Client: The target is a DUF4242 domain-containing protein from Alphaproteobacteria bacterium TMED194, possibly just one domain of it.

Target sequence: MKHFICTHTFHSEDTKKAYFEDNKDITSKEWFASVEGEKVKCIQHWLGDQDFWFCHWIAESENQIHEKLEAIGADKLFLTMAQEMGVYATSDEPNKKLYS

Starting minibinder: MTKRERARASAERHSDEELRVFVAMNERSIARRQEEQRTDPEANTPLNRALFQLFLNNFAIIKEVIAEVIAERAQ

Backbone model:
């Protein structure tokens, strides 16, 4: 499984409004479940500026991220660009070799 | 698909007006974020700078592609 940082950018103020209205009562569990598939999932969601945001995705390929988002209609609301990251490190694994 | 190819496929699904609105909306957000980074130390962490730079690199590609689509439509 590969790690990606994705940028997500709303197409317009209208799609931004629709996104937040559609998701106004959603829990974190529900949100992450909605983007999970057999070989693709989002594990972190960072909403800094509401016109664009970042997510950390795990997938077998970049295309699986786009296919999942298209399947749930998210591509009509925002544009996604994926960047594969070669190193993933977490403080929860303090003894793992950092640069493999 | 490359980032340019994805940007192009997306741009072709929108009108010239929608594309100009998209660019303007993001340029305002970029200016706002740059001001926040100058005035708020918590907005200017190494992680926040790296993520914002990734967005800027992606947006530069998207903006270039949008300009190409609009220009081609004008011919």
């Amino acid at each position: 499984m590969k790690h990606f940082i994705c940028t997500h950018t709303f197409h317009s103020e209208d799609t931004k409004k629709a996104y937040f209205e559609d998701n106004k009562d959603i829990t974190s569990k529900e949100w992450f479940a909605s983007v999970e598939g057999e070989k693709v999932k989002c594990i972190q969601h960072w909403l800094g500026d509401q016109d664009f945001w970042f997510c950390h995705w795990i997938a077998e390929s970049e295309n699986q991220i786009h296919e999942k988002l298209e399947a749930i209609g998210a591509d009509k609301l925002f544009l996604t660009m994926a960047q594969e990251m070669g190193v993933y490190a977490t403080s929860d694994e303090p003894n793992k070799k950092l640069y493999s | 698909m490359t980032k340019r190819e994805r940007a192009r496929a997306s741009a072709e699904r929108h009108s010239d007006e929608e594309l100009r609105v998209f660019v303007a909306m993001n340029e305002r957000s970029i200016a706002r974020r740059q001001e926040e980074q100058r005035t708020d130390p918590e907005a200017n962490t190494p992680l926040n700078r790296a993520l914002f730079q990734l967005f800027l690199n992606n947006f530069a590609i998207i903006k270039e592609v949008i300009a190409e689509v609009i220009a081609e439509r004008a011919q």

Consultant: Every structure and binding outcome here comes from prediction, with nothing measured.

Client: The first substitution is M25R, in the binder's second helix. The methionine lies against the target's F10, S12, E13 and D51. What happens?

Consultant: It ranks better and becomes the working design. R25 still rests on target E13 and forms salt bridges with E13 and D51. Pairing with these acids probably outweighs both the nearby positive charge of target K16 and the loss of binder R32's bridge to D51.

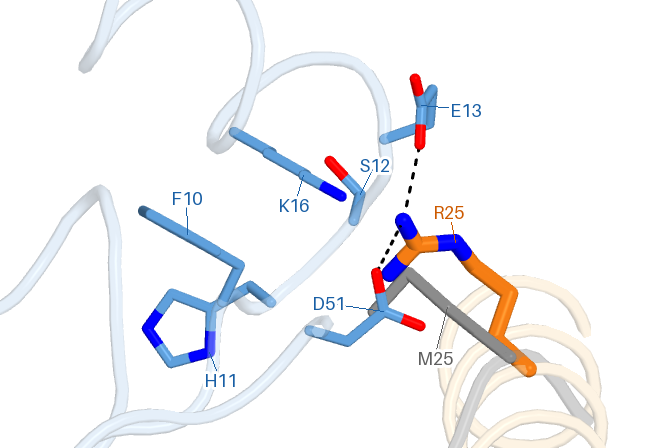
M25R near target F10, H11, S12, E13, K16 and D51, with the old side chain gray, the new one orange and target residues blue. Only one of the repeated predictions is pictured each time, with dashes for its possible hydrogen bonds; the discussion ignores those that don't recur across predictions.

Client: What about R33E, further along that helix, where the arginine only grazes target Q50?

Consultant: The ranking is essentially unchanged, so R33 stays. The glutamate hydrogen-bonds to Q50, but the bond brings no evident benefit, perhaps because water competes for it.

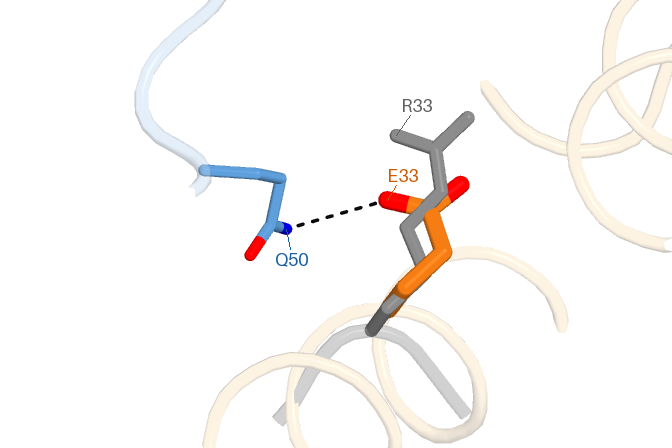
R33E beside target Q50.

Client: In the third helix, L54 sits against I5, T7 and Q83 on the target's strands. How does L54S fare?

Consultant: It is predicted to bind far more weakly. Serine just brushes T7. Being small and polar, it probably leaves bare a surface that leucine covers.

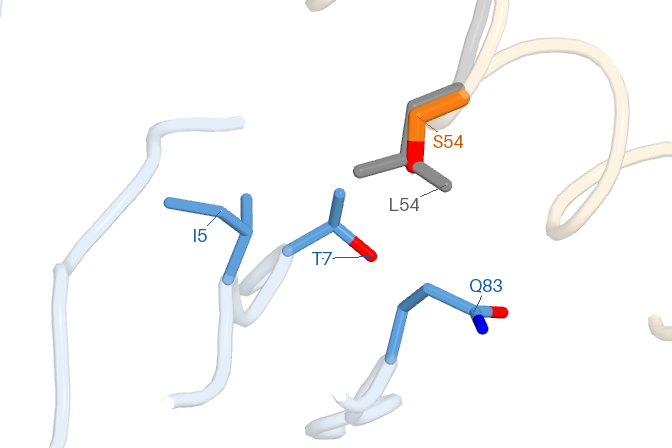
L54S with target I5, T7 and Q83.

Client: Next is R25F, replacing the arginine that bridges to target E13 and D51.

Consultant: That underperforms in silico. The ring lies against target F10, S12, E13 and D51, much as methionine did, but cannot form salt bridges. Although binder R32 regains its bridge to D51, the result suggests that charge pairing at 25 is worth more than nonpolar coverage.

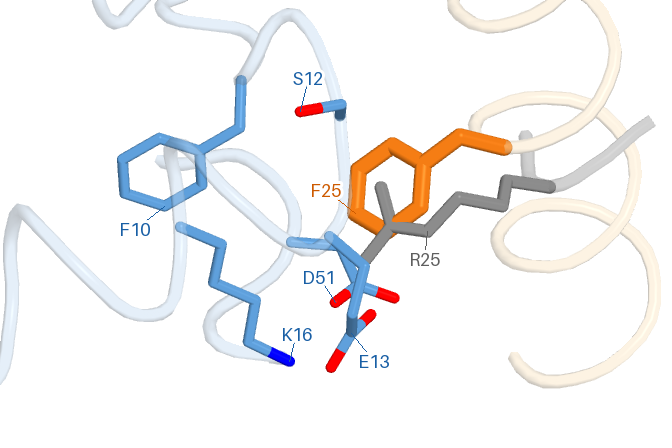
R25F among target F10, S12, E13, K16 and D51.

Client: And L51A? This third-helix leucine leans on target F54.

Consultant: The design ranks much worse. Alanine still touches F54, so the contact partners alone don't explain the drop. A methyl group presumably buries much less of the aromatic ring than leucine does.

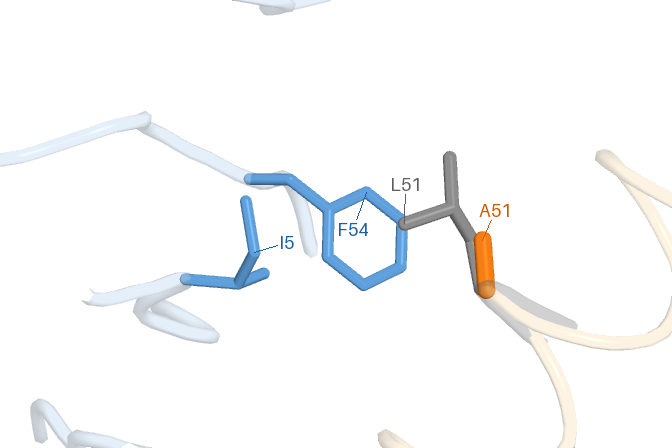
L51A near target I5 and F54.

Client: In the first helix, S10 has only glancing contact with target H11 and L79. What does S10D do?

Consultant: Predicted binding is weaker, even though aspartate hydrogen-bonds to H11 and rests against L79. The cost of shedding water from a charged group beside a leucine may exceed what the bond returns.

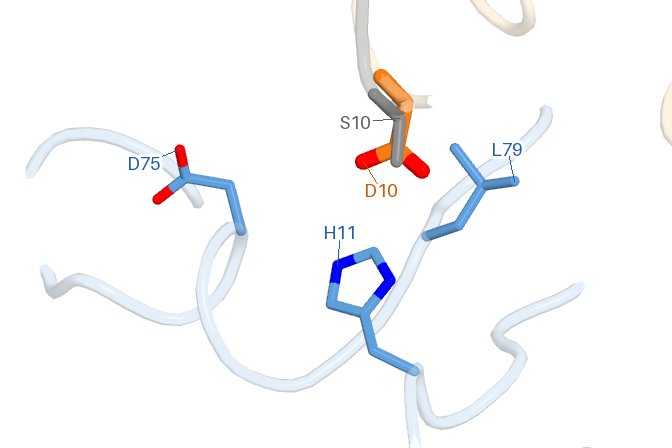
S10D with target H11, D75 and L79.

Client: K3, near the start of that helix, lies on target M81 and hydrogen-bonds to Q83. How does K3R compare?

Consultant: It ranks worse, so lysine stays. Arginine makes the same contacts with the same charge, which leaves the decline without a clear explanation.

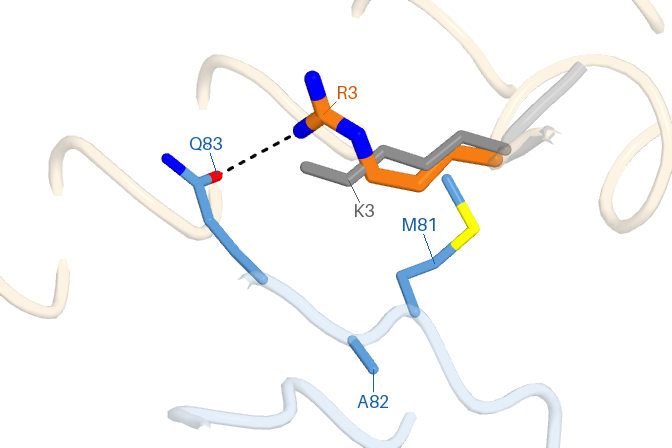
K3R beside target M81, A82 and Q83.

Client: Then comes N58D in the third helix. The asparagine hydrogen-bonds to target T7 and touches M81.

Consultant: This design outperforms the working design in silico and replaces it, carrying both M25R and N58D. Aspartate keeps the same partners. Its carboxylate may accept a stronger hydrogen bond from the T7 hydroxyl, though the contacts themselves show no difference.

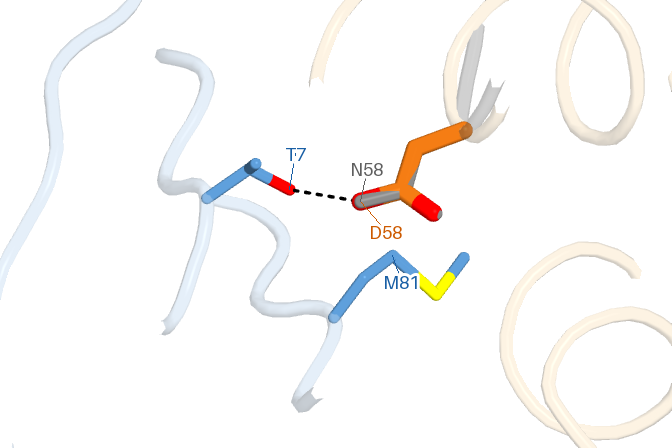
N58D with target T7 and M81.

Client: In this working design, R33 rests on target F52. What does R33E do in that setting?

Consultant: Again the ranking hardly moves, and arginine is retained. Glutamate only skims target Q50 and F52, while binder S29 picks up contact with Q50. The arginine's contact with F52 seems dispensable.

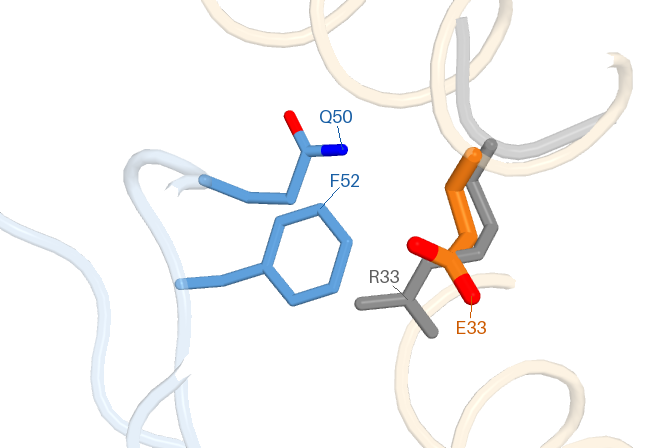
R33E near target Q50 and F52.

Client: What about V65T, at a third-helix position with no lasting target contact?

Consultant: It performs about equally in silico and is not adopted. Threonine makes no lasting contact either, and its similar shape probably disturbs little.

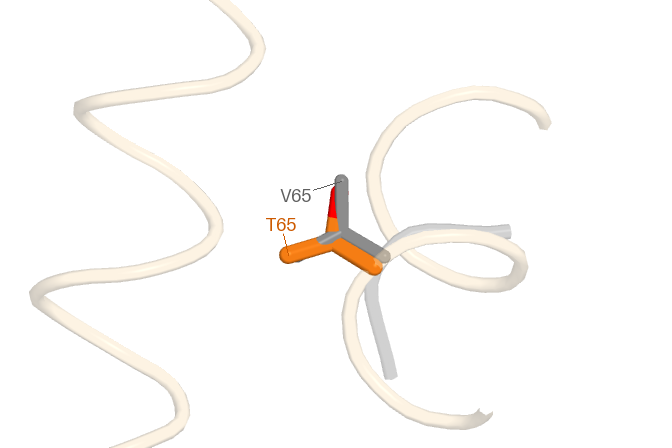
V65T, with no target residue close enough to be drawn.

Client: R13E reverses a charge in the first helix, where the arginine just brushes target D75. What follows?

Consultant: Predicted binding is much the same, so R13 remains. Glutamate has no stable contact with the target, and binder R33 comes off target F52. Position 13 is probably too peripheral for its charge to matter much.

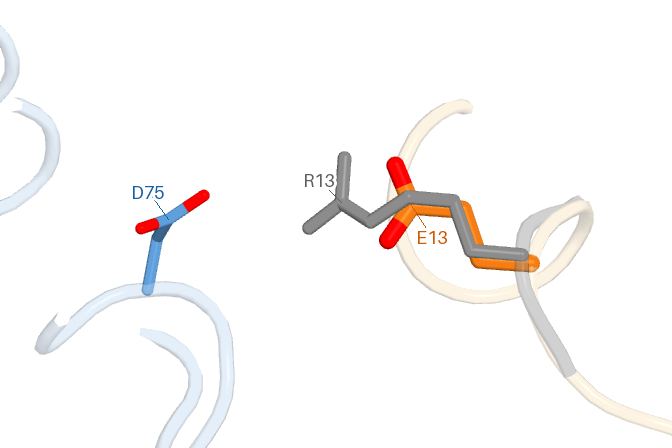
R13E near target D75.

Client: And D16T? The aspartate begins the second helix and has no persistent target contact.

Consultant: That ranks level with the working design, which keeps D16. Threonine also stays clear of the target. Binder F55 gains contact with target T9, to no apparent advantage.

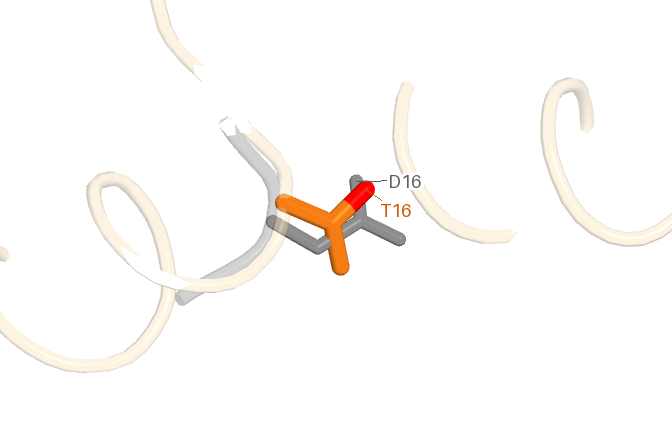
D16T, with no target residue within drawing range.

Client: R25H returns to the arginine paired with target E13 and D51. How does histidine do?

Consultant: It underperforms by a wide margin in silico. H25 touches target S12 and E13 and hydrogen-bonds to E13, but the salt bridges are gone. Shorter and mostly neutral, it probably cannot span the acids. Binder L54 and F55 also lose contact with target Q83 and T7, respectively, which may add to the cost.

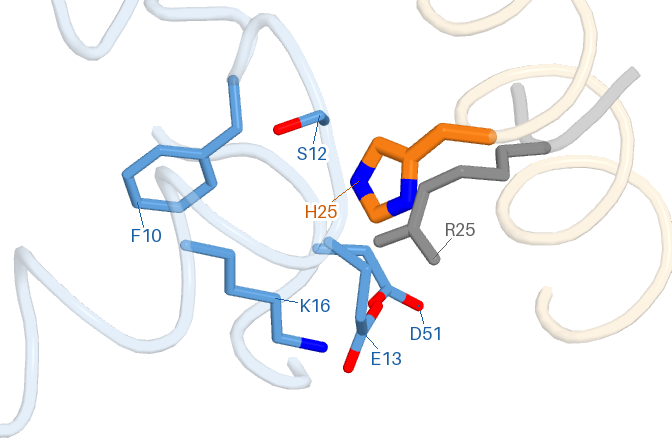
R25H among target F10, S12, E13, K16 and D51.

Client: In the third helix, F55 nestles against target T7, F52 and F54. What about F55L?

Consultant: The prediction is weaker binding. Leucine reaches the same residues, but a broad aromatic ring likely fits the target's phenylalanines better than a smaller branched chain.

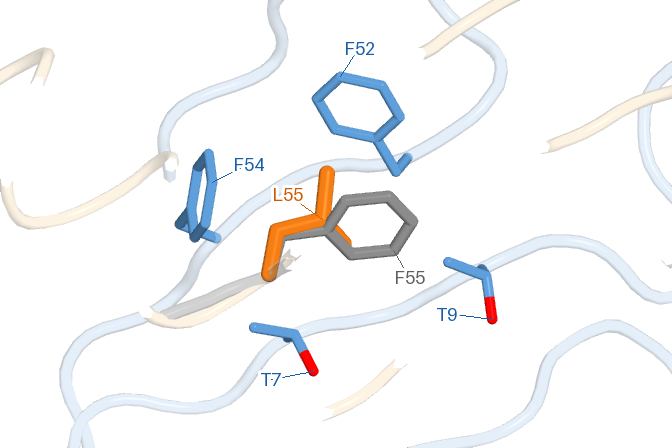
F55L with target T7, T9, F52 and F54.

Client: R6, in the first helix, lies against target H66 and hydrogen-bonds to it. What happens with R6E?

Consultant: It ranks worse, although glutamate preserves both kinds of contact with H66. Its negative charge may sit poorly near target E62 and E70. Binder R25 also stops resting on target E13.

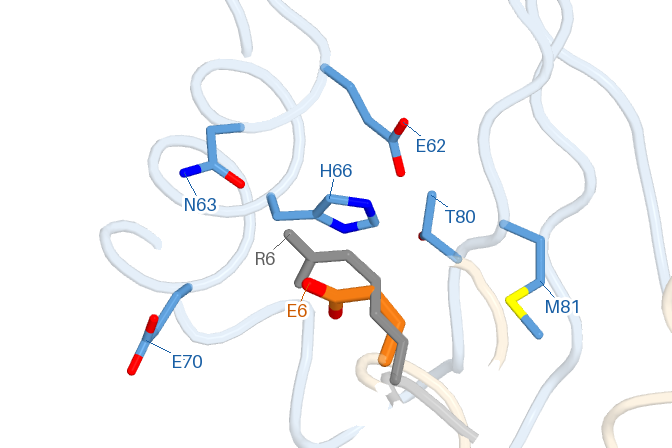
R6E near target E62, N63, H66, E70, T80 and M81.

Client: How about L54I, changing the leucine that covers target I5, T7 and Q83?

Consultant: There is no real change in rank, and leucine stays. Isoleucine contacts only I5, which binder L51 now touches too. Set beside serine, this suggests that hydrophobic bulk at I5 matters more than exact shape.

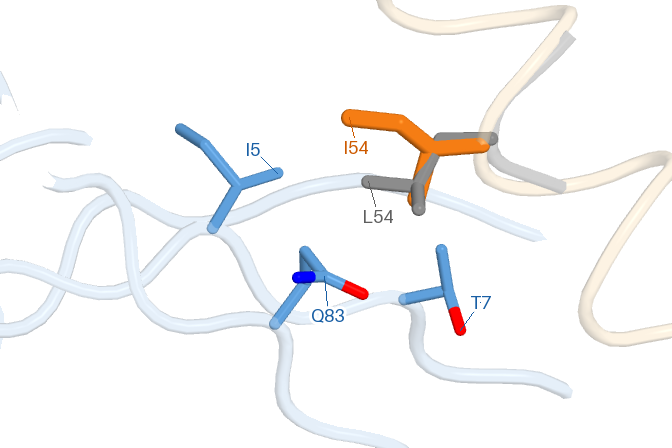
L54I with target I5, T7 and Q83.

Client: And R6S, again replacing the arginine that lies along target H66 and bonds to it?

Consultant: This design is predicted to bind much more weakly. Serine keeps a hydrogen bond to H66 but no longer lies against it. Since glutamate retains that packing and costs less, side-chain length appears important here.

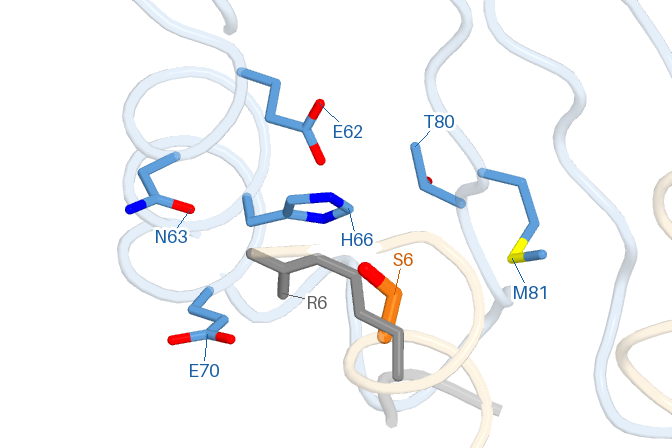
R6S near target E62, N63, H66, E70, T80 and M81.

Client: In the second helix, S29 hydrogen-bonds to target D51 and touches target F52. What does S29Y give?

Consultant: A far worse ranking. Tyrosine presses against both residues but loses the hydrogen bond. Binder R33 and F52 come away from the target's F52, and binder F55 leaves target T7, suggesting that the large ring pushes the neighboring interface apart.

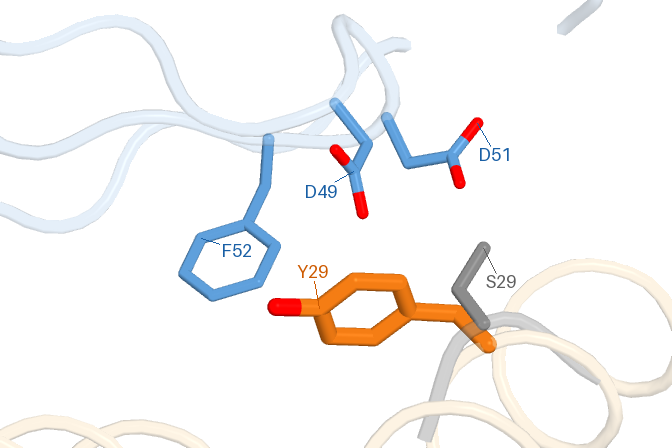
S29Y beside target D49, D51 and F52.

Client: What about D58Y? The aspartate hydrogen-bonds to target T7 and sits against M81.

Consultant: It underperforms badly in silico. Tyrosine lies on target M81 and Q83 and hydrogen-bonds to Q83 and the A82 backbone, but abandons T7. Binder K3 loses its bond to Q83 and finds other partners. The site seems to suit a short polar residue facing T7, as both asparagine and aspartate do.

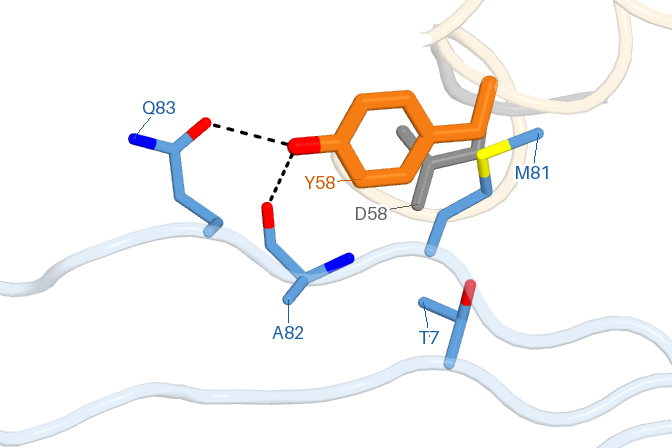
D58Y with target T7, M81, A82 and Q83.

Client: Which design is best overall?

Consultant: The one carrying M25R and N58D. It ranks far better than the start, and its interface is predicted with confidence.

Final sequence: MTKRERARASAERHSDEELRVFVARNERSIARRQEEQRTDPEANTPLNRALFQLFLNDFAIIKEVIAEVIAERAQ

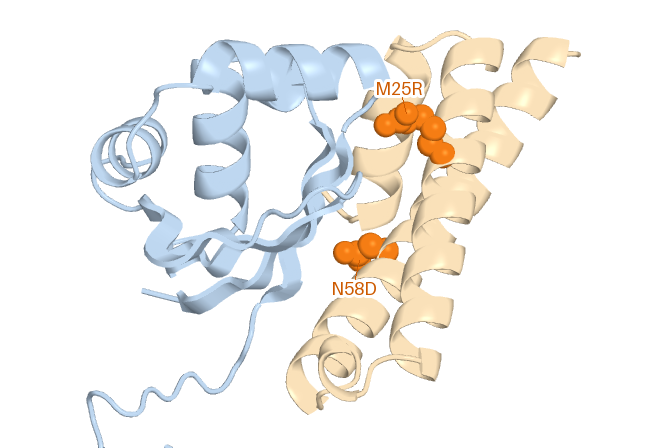
The whole final complex, with the target pale blue, the binder pale orange and the side chains that differ from the start as orange spheres.

Client: So what does this target want from a binder?

Consultant: The predictions favor substantial hydrophobic side chains from the third helix against the target's strands: leucine at 51 on F54, leucine or isoleucine at 54 on I5, and phenylalanine at 55 against T7, F52 and F54. Binder F22, F52 and I62 also sit in the interface, but their importance is untested.

Around that patch, the predictions favor arginine at 25 for target E13 and D51, a small serine at 29 bonding to D51, and aspartate at 58 for T7. In the first helix they prefer lysine at 3 by target M81 and Q83, and a long arginine at 6 along H66. Binder positions 13, 16, 33 and 65 tolerate the substitutions tried.

They argue against shrinking the side chains at 6, 51, 54 or 55, giving up the salt bridges at 25, placing aspartate at 10, or putting tyrosine at 29 or 58, where new contacts come at the expense of existing hydrogen bonds.